The target is a DUF4974 domain-containing protein from Emticicia.

Target sequence: MSTHFNRNEEVLHALQKYKVAYTNIAVSEGQKDLTITLEKEADPSNLRQFISYLSALNLHFKSSFQSQTGLLNIIVY

Starting nanobody, numbered sequentially along the chain: QVQLQESGGGLVQPGGSLRLSCAASGDIRSFLLIGWYRQSPGKQRELVATINSRGFTYHVYSVKGRFTISRENAKNAWYLQMNSLKPEDTGVYYCHAMGRSSSDSWGQGTQVTVSS

Predicted structure:
């Protein structure tokens, strides 16, 4: 059977490879979006490397701020 | 759906240690991510530590160096060794797993209380 988890597996691995600090990881029911909530203190250099990696894989992603906390979300869709 | 059950919570003095266990009803090698969250009174549930499918661990800053996540594939279990406990670590600890079908499984929680 086909599996669609290579994207999410790669993203989760890259978070730890590039040492991106995060406070939450969730998948959206039904849409399969992966949402990563970053720590306020996440190192910008590490984040840039992570984002470059996602771009090199031609992944679709966007950012938004969580309204209650001001923390940055990265949403992989 | 995989069922998760925590154990090992309790009351401990500051500076003490506890070891939490999460037992899964299925093969944990199939998960993309396994981990622990906690929720303190009046706060949102927050991540504590994870292990991804390639075996790499992550610990949030507030517990790094004091807590260690580990897993035991043969027993379908993972653990949180909590050392140098502080009153701020008090809360309900939940084990969590993310499956390859993008589904989340949660345990029901175990209370950890750090009080002198």
């Amino acid at each position: 059977m086909s599996t669609h988890f290579n994207r999410n597996e790669e993203v989760l691995h890259a978070l730890q490879k590039y040492k991106v600090a995060y406070t939450n990881i969730a998948v959206s029911e039904g849409q399969k979006d992966l949402t990563i909530t970053l720590e306020k203190e996440a190192d910008p250099s590490n984040l840039r490397q992570f984002i470059s990696y996602l771009s090199a894989l031609n992944l679709h992603f966007k950012s938004s701020f969580q309204s209650q906390t001001g923390l940055l979300n990265i949403i992989v869709y | 759906q995989v069922q998760l059950q925590e154990s090992g919570g309790g009351l401990v003095q500051p500076g003490g240690s506890l070891r939490l266990s999460c037992a899964a009803s299925g093969d944990i090698r199939s998960f993309l991510l396994i981990g622990w969250y906690r929720q303190s009174p009046g706060k949102q549930r927050e991540l504590v530590a994870t292990i991804n499918s390639r075996g790499f661990t992550y610990h949030v800053y507030s517990v790094k160096g004091r807590f260690t996540i580990s897993r035991e594939n043969a027993k379908n279990a993972w653990y949180l060794q909590m050392n140098s406990l502080k009153p701020e670590d008090t809360g309900v600890y939940y084990c969590h797993a993310m499956g390859r079908s993008s589904s989340d499984s949660w345990g029901q929680g175990t209370q950890v209380t750090v009080s002198s």

Every structure and every effect on binding described here comes from computational prediction, not from measurement.

## Candidate 1: Leu32Arg/Tyr58Phe

In the starting binder, Leu32 of CDR1 rests against the target's Asn8 and Glu9. Tyr58 of CDR2 lies across target Gln16, Ala21 and Tyr22, hydrogen-bonding to the Tyr22 backbone. With Leu32Arg/Tyr58Phe, the binder is predicted to hold the target far less tightly, so the starting design remains the incumbent. No reliable binding pose emerges, and we cannot tell whether the added charge or the missing hydroxyl is responsible.

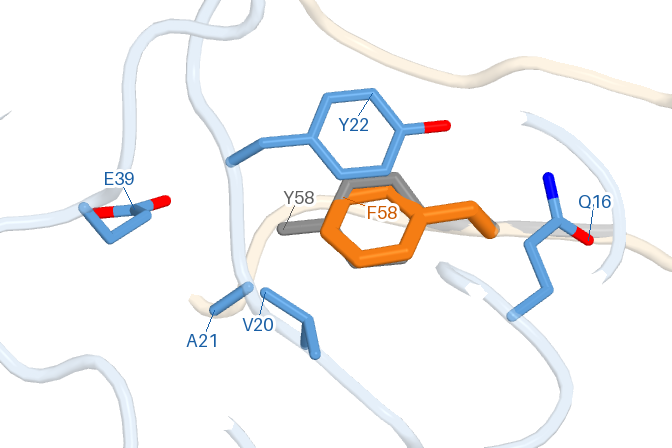
Tyr58Phe laid onto the earlier pose, with the old side chain gray, the new one orange, and target residues including Gln16, Ala21 and Tyr22 blue. In every panel, a dashed line is a polar contact in that particular model; only those that persist from model to model count as bonds in the text.

## Candidate 2: Tyr58Arg

Here Tyr58 alone changes, giving up the ring that covers target Gln16, Ala21 and Tyr22. With Tyr58Arg, the binder is expected to bind about as tightly, and the incumbent stays. Arginine keeps only the packing against target Tyr22. Elsewhere, binder Thr50 and Phe56 lose contacts, while Tyr37 gains packing on target Asn24 and binder Asp104 bonds to the target's Val27 backbone. These shifts may roughly cancel.

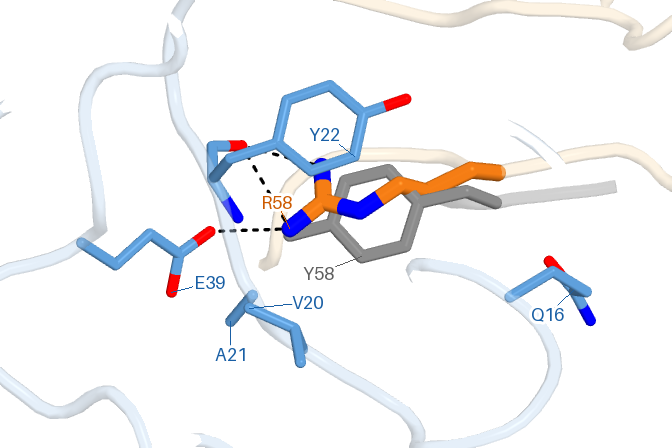
Tyr58Arg beside target Gln16, Ala21 and Tyr22.

## Candidate 3: Phe56Leu

Phe56 in CDR2 leans on His13 and Gln16 of the target's helix. The Phe56Leu variant is predicted to bind more strongly than the incumbent, and takes its place. Leucine retains the Gln16 contact and adds none, so the contacts do not explain the gain. Perhaps a smaller, more flexible side chain settles more easily against the helix.

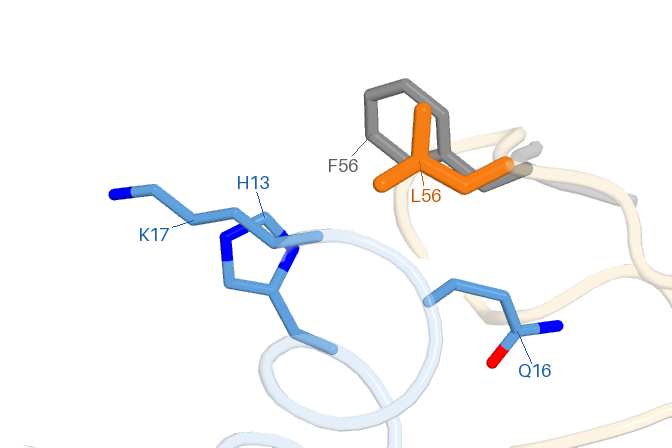
Phe56Leu beside target His13, Gln16 and Lys17.

## Candidate 4: Leu56Thr

The new Leu56, touching target Gln16, now becomes a shorter, more polar residue. When you put Leu56Thr into the binder, predicted affinity falls, and leucine is kept. Threonine still reaches Gln16, so the difference may lie in how well its shape and smaller nonpolar surface fit there.

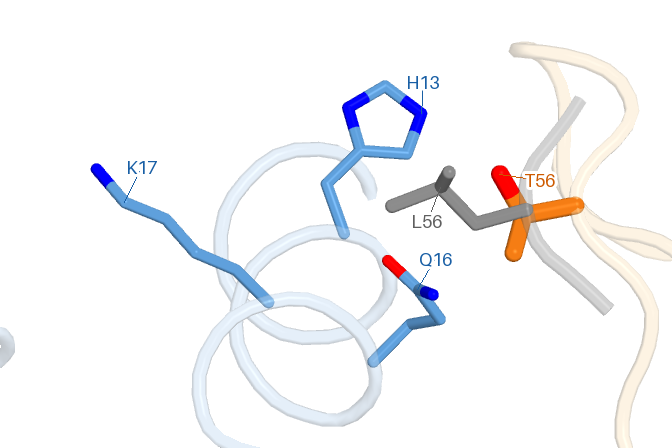
Leu56Thr near target His13, Gln16 and Lys17.

## Candidate 5: Leu32Thr/Tyr58Ala/Ser103Asn

In the incumbent, Leu32 meets target Asn6, Asn8 and Glu9; binder Tyr58 covers target Ala21 and Tyr22; and Ser103 of CDR3 just grazes target Gln31. With all three replaced, the modelled binder appears to bind much less tightly, and the candidate is dropped. It has no dependable pose. Shrinking two packing residues could be costly, but no single replacement can be blamed.

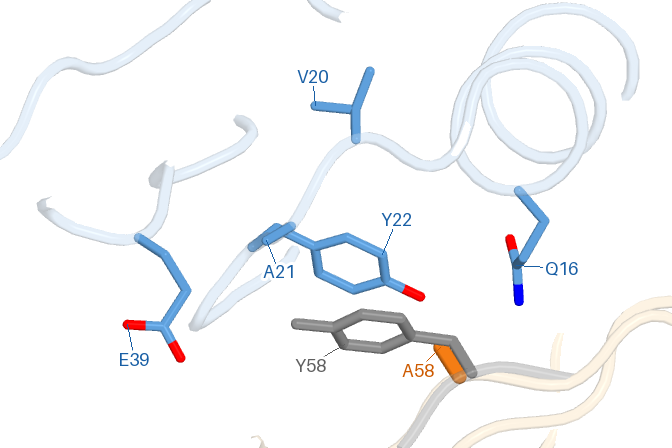
Tyr58Ala laid onto the earlier pose, near target Ala21 and Tyr22.

## Candidate 6: Arg54Lys

Arg54 in CDR2 forms a salt bridge with target Glu10 and lies against target His13. With Arg54Lys, the binder is expected to bind far less tightly, so arginine stays. The variant cannot be placed with confidence even though its charge is unchanged. Arginine's longer reach and flat guanidinium group, which can donate several hydrogen bonds, probably matter here.

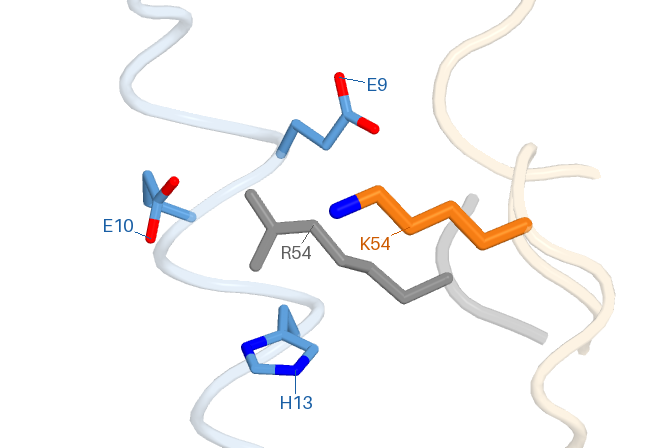
Arg54Lys with target Glu9, Glu10 and His13.

## Candidate 7: Leu56Ile

This replacement exchanges the binder's Leu56, which contacts target Gln16, for its isomer. In the prediction, the Leu56Ile variant seems to bind much less strongly than the incumbent, and it is set aside. No convincing pose is found. Isoleucine, like threonine, branches at the beta carbon, and bulk so near the backbone may disturb this part of CDR2.

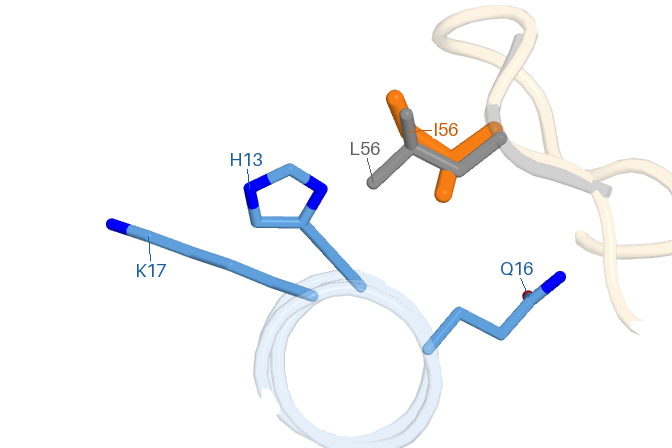
Leu56Ile alongside target His13, Gln16 and Lys17.

## Candidate 8: Leu56His

Next, a polar ring goes where binder Leu56 meets target Gln16. When you put Leu56His into the binder, computed affinity falls, and the incumbent stands. Histidine still packs against Gln16, so no lost contact accounts for this. Taken together, the variants suggest that leucine's shape fits better than either a ring or a beta branch.

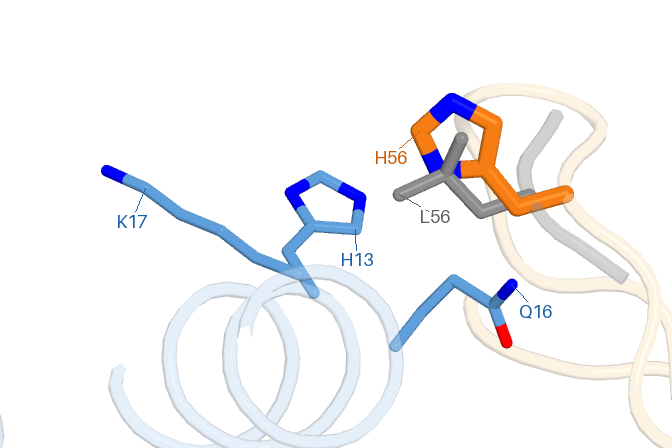
Leu56His facing target His13, Gln16 and Lys17.

## Candidate 9: Leu32Phe/Tyr58Ile

Binder Leu32, against target Asn6, Asn8 and Glu9, gains a ring, while binder Tyr58, against target Ala21 and Tyr22, loses one. With Leu32Phe/Tyr58Ile, the modelled binder appears to bind far less tightly, and neither replacement is kept. The pose is too uncertain to read. Crowding at position 32 and a poor fit at 58 are both possible.

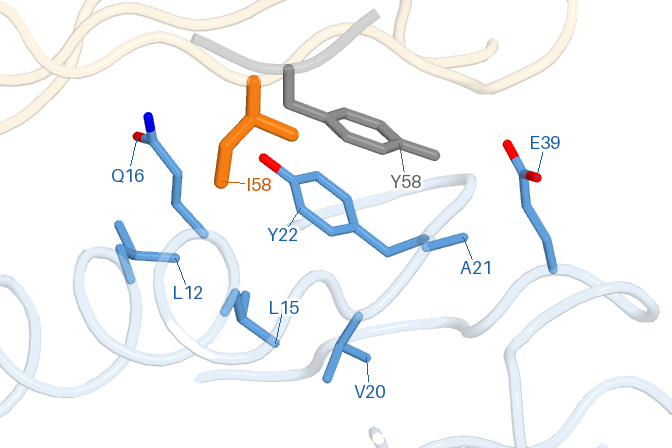
Tyr58Ile among target residues including Gln16, Ala21 and Tyr22.

## Candidate 10: Ser53His

Ser53 of CDR2 sits against target Glu9 and hydrogen-bonds to it. With Ser53His, the binder is expected to bind much less tightly, so serine remains. There is no trustworthy pose to inspect, but a small hydroxyl suits a close approach to a carboxylate, and an imidazole may simply lack room.

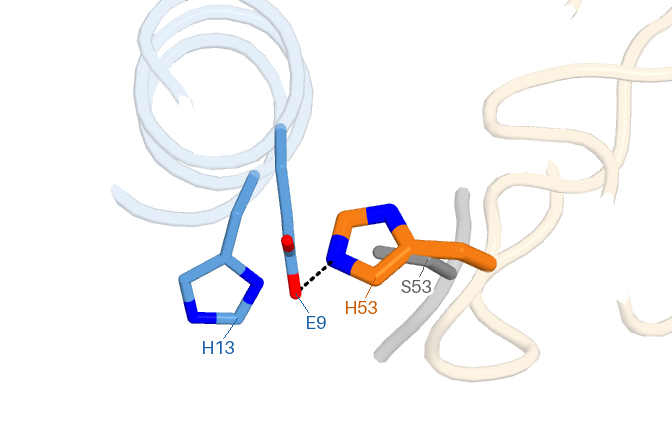
Ser53His next to target Glu9 and His13.

## Candidate 11: Arg54Tyr/Ser103Gln

Binder Arg54 pairs with target Glu10 and touches His13, whereas binder Ser103 only brushes target Gln31. The Arg54Tyr/Ser103Gln variant is predicted to bind far less strongly than the incumbent and is discarded. Its placement is unresolved. Given the lysine result, the lost salt bridge is the likelier cause, though this pair does not isolate it.

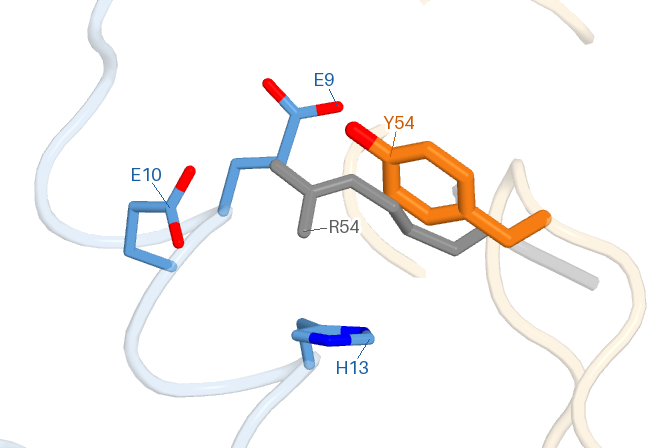
Arg54Tyr laid onto the earlier pose, by target Glu9, Glu10 and His13.

## Candidate 12: Leu32Gln

Binder Leu32, packed against target Asn6, Asn8 and Glu9, now changes on its own. When you put Leu32Gln into the binder, predicted affinity falls sharply, and leucine is retained. No well-defined complex results. Although those target neighbours are polar, the site seems to prefer nonpolar packing to an amide that needs hydrogen-bond partners.

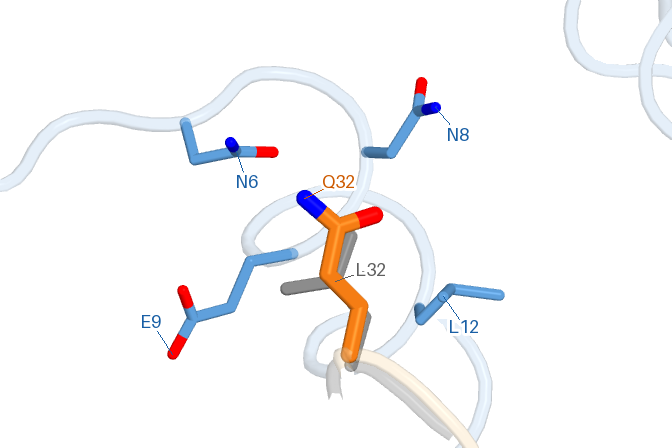
Leu32Gln with target Asn6, Asn8, Glu9 and Leu12.

## Candidate 13: Asp104Glu

Asp104 in CDR3 scarcely reaches Val27, on a target loop. With Asp104Glu, the modelled binder appears to bind more tightly, and it becomes the incumbent. Glutamate now packs against Val27. Since the charge is the same, the benefit probably comes from the reach and nonpolar surface of the extra methylene.

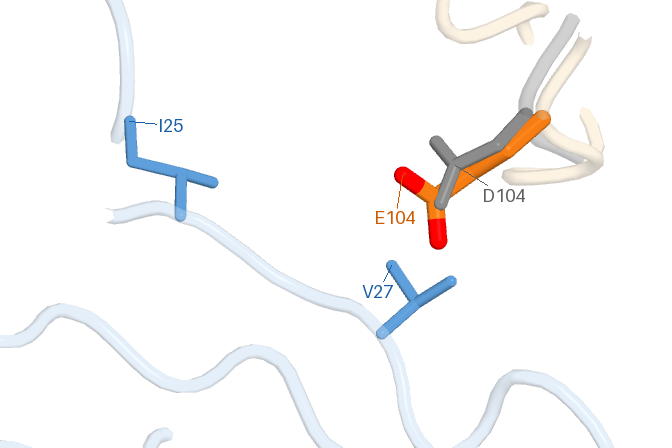
Asp104Glu beside target Ile25 and Val27.

## Candidate 14: Leu32Ile/Asn52Val

Binder Leu32 contacts target Asn6, Asn8 and Glu9, and Asn52 of CDR2 hydrogen-bonds to the backbone of target Leu12. With Leu32Ile/Asn52Val, the binder is expected to bind more tightly, and both replacements are carried forward.

Ile32 trades target Asn6 for Leu12, and Val52 lies against target Leu12, His13 and Gln16. Nearby, binder Thr50 gains a hydrogen bond to target Gln16 as binder Thr57 loses one, and binder Leu56 reaches target Lys17. Broader packing along the helix plausibly outweighs the lost bonds, though this candidate alone cannot divide the credit.

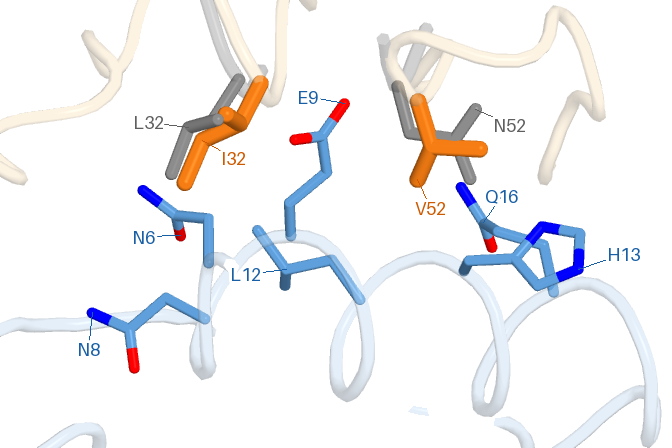
Leu32Ile/Asn52Val with target Asn8, Glu9, Leu12, His13 and Gln16.

## Candidate 15: Ser53Gly/Tyr58Leu

This pair removes two binder hydroxyls: that of Ser53, bonded to target Glu9, and that of Tyr58, a residue bonded to the target's Tyr22 backbone. By prediction, the Ser53Gly/Tyr58Leu variant binds much less strongly than the incumbent, which stays. No credible pose emerges. Position 58 has given up its bond before without evident cost, which casts suspicion on the glycine but does not clear the leucine.

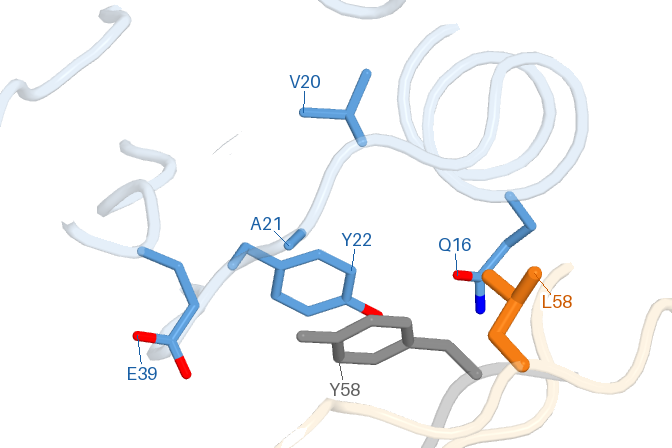
Tyr58Leu laid onto the earlier pose, near target Ala21 and Tyr22.

## Candidate 16: Arg54Tyr

Binder Arg54, the partner of target Glu10 and His13, now becomes tyrosine with nothing else changed. When you put Arg54Tyr into the binder, computed affinity drops steeply, so arginine is kept. Tyrosine does pack against target Glu9 and His13 and hydrogen-bonds to Glu10. A neutral hydrogen bond is apparently a poor substitute for arginine's salt bridge.

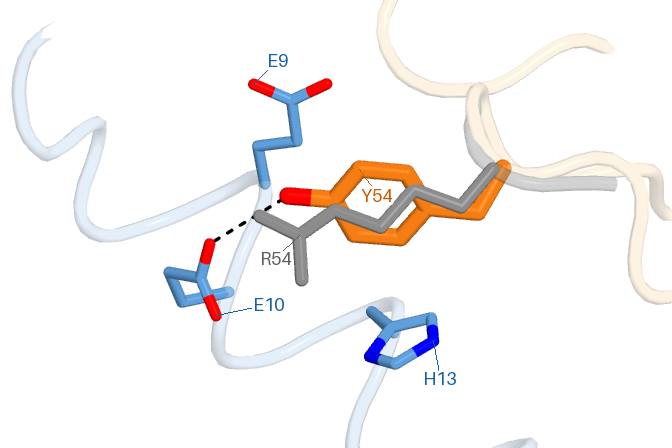
Arg54Tyr facing target Glu9, Glu10 and His13.

## Candidate 17: Ile32Leu

Binder Ile32, against target Asn8, Glu9 and Leu12, reverts to leucine. With Ile32Leu, the modelled binder appears to bind about as tightly, and the incumbent keeps isoleucine. Leucine regains target Asn6, while both it and binder Leu33 lose target Leu12. Either isomer seems to serve, which suggests that Asn52Val supplies most of the gain in candidate 14.

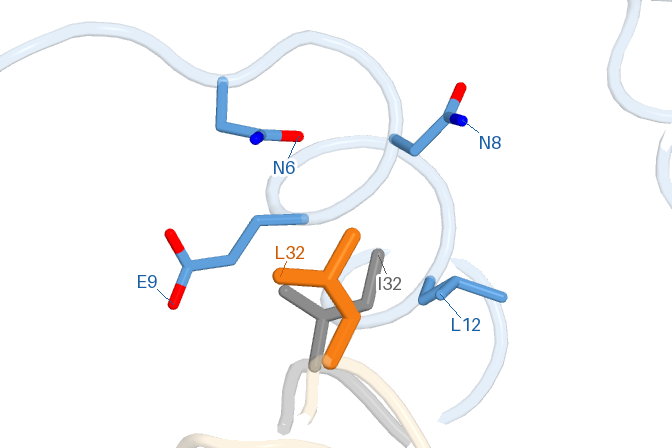
Ile32Leu near target Asn6, Asn8, Glu9 and Leu12.

## Candidate 18: Val52Asp/Met98Ile/Ser102Asn

Binder Val52 rests on target Leu12, His13 and Gln16. In CDR3, Met98 contacts target Val27 and Leu34, while Ser102 bonds to target Asn8 and touches Val27 and Gln31. With Val52Asp/Met98Ile/Ser102Asn, the binder is expected to bind more tightly, and this becomes the incumbent.

Asp52 gives up target Leu12 but keeps its other packing and adds a hydrogen bond to His13. Ile98 meets target Ile25 and Val27, a natural nonpolar match. Asn102 keeps the target Asn8 and Val27 contacts and bonds to the backbone of target Gln31 and Asp33, while its own backbone pairs with that of target Glu29. A firmer hold on this loop may help, but the three contributions cannot be separated.

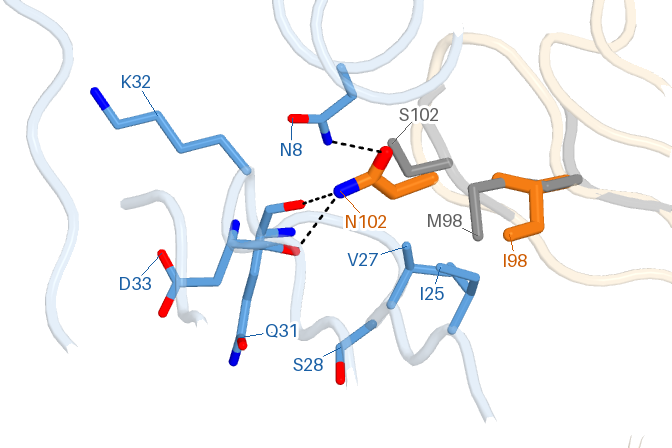
Ser102Asn and Met98Ile with target Asn8, Ile25, Val27, Gln31 and Asp33.

## Candidate 19: Tyr58Asn

Binder Tyr58 still covers target Ala21 and Tyr22 and bonds to the latter's backbone. The Tyr58Asn variant is predicted to bind about as strongly as the incumbent, so tyrosine stays. Asparagine keeps only the Tyr22 packing, but binder Tyr37 bonds to the target's Ile25 backbone, and binder Val60 and Tyr61 engage target Glu39. As with arginine, contacts elsewhere may compensate.

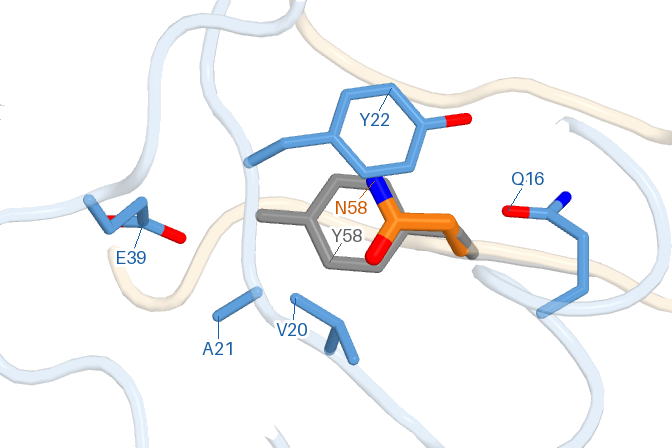
Tyr58Asn beside target Ala21, Tyr22 and Glu39.

## What the predictions favor

The best design is candidate 18, predicted to bind far more tightly than the start, with a confidently modelled interface. It carries Leu32Ile/Asn52Asp/Phe56Leu/Met98Ile/Ser102Asn/Asp104Glu.

Final sequence: QVQLQESGGGLVQPGGSLRLSCAASGDIRSFILIGWYRQSPGKQRELVATIDSRGLTYHVYSVKGRFTISRENAKNAWYLQMNSLKPEDTGVYYCHAIGRSNSESWGQGTQVTVSS

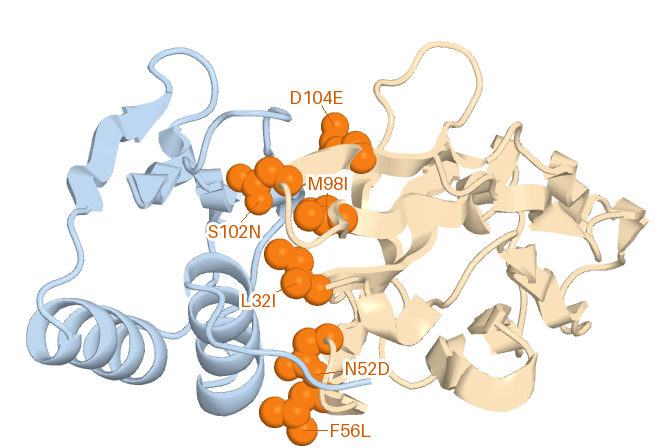
The final complex, with the target pale blue, the binder pale orange, and side chains that differ from the start as orange spheres.

Along the target's helix, the predictions favor arginine at binder position 54 for target Glu10, a small serine at 53 for target Glu9, leucine or isoleucine at 32, and leucine at 56. Position 52 accommodates valine or, alongside the CDR3 replacements, aspartate, both packing against target His13 and Gln16.

Around target Ile25, Val27 and the following loop, they favor the longer glutamate at binder position 104. Nonpolar Ile98 and hydrogen-bonding Asn102 also suit this region, though they are supported only as a set with Asp52. The binder's Tyr37, Leu47 and Thr50 hold target residues 22 to 24 and remain untested. Position 58 is more forgiving, accepting arginine or asparagine.

The replacements to avoid, on these predictions, are lysine or tyrosine at 54, a bulky histidine at 53, a polar glutamine at 32, and rings or beta branches at 56. Against this helix, matching charge or hydrophobicity seems insufficient unless the side chain's shape also fits.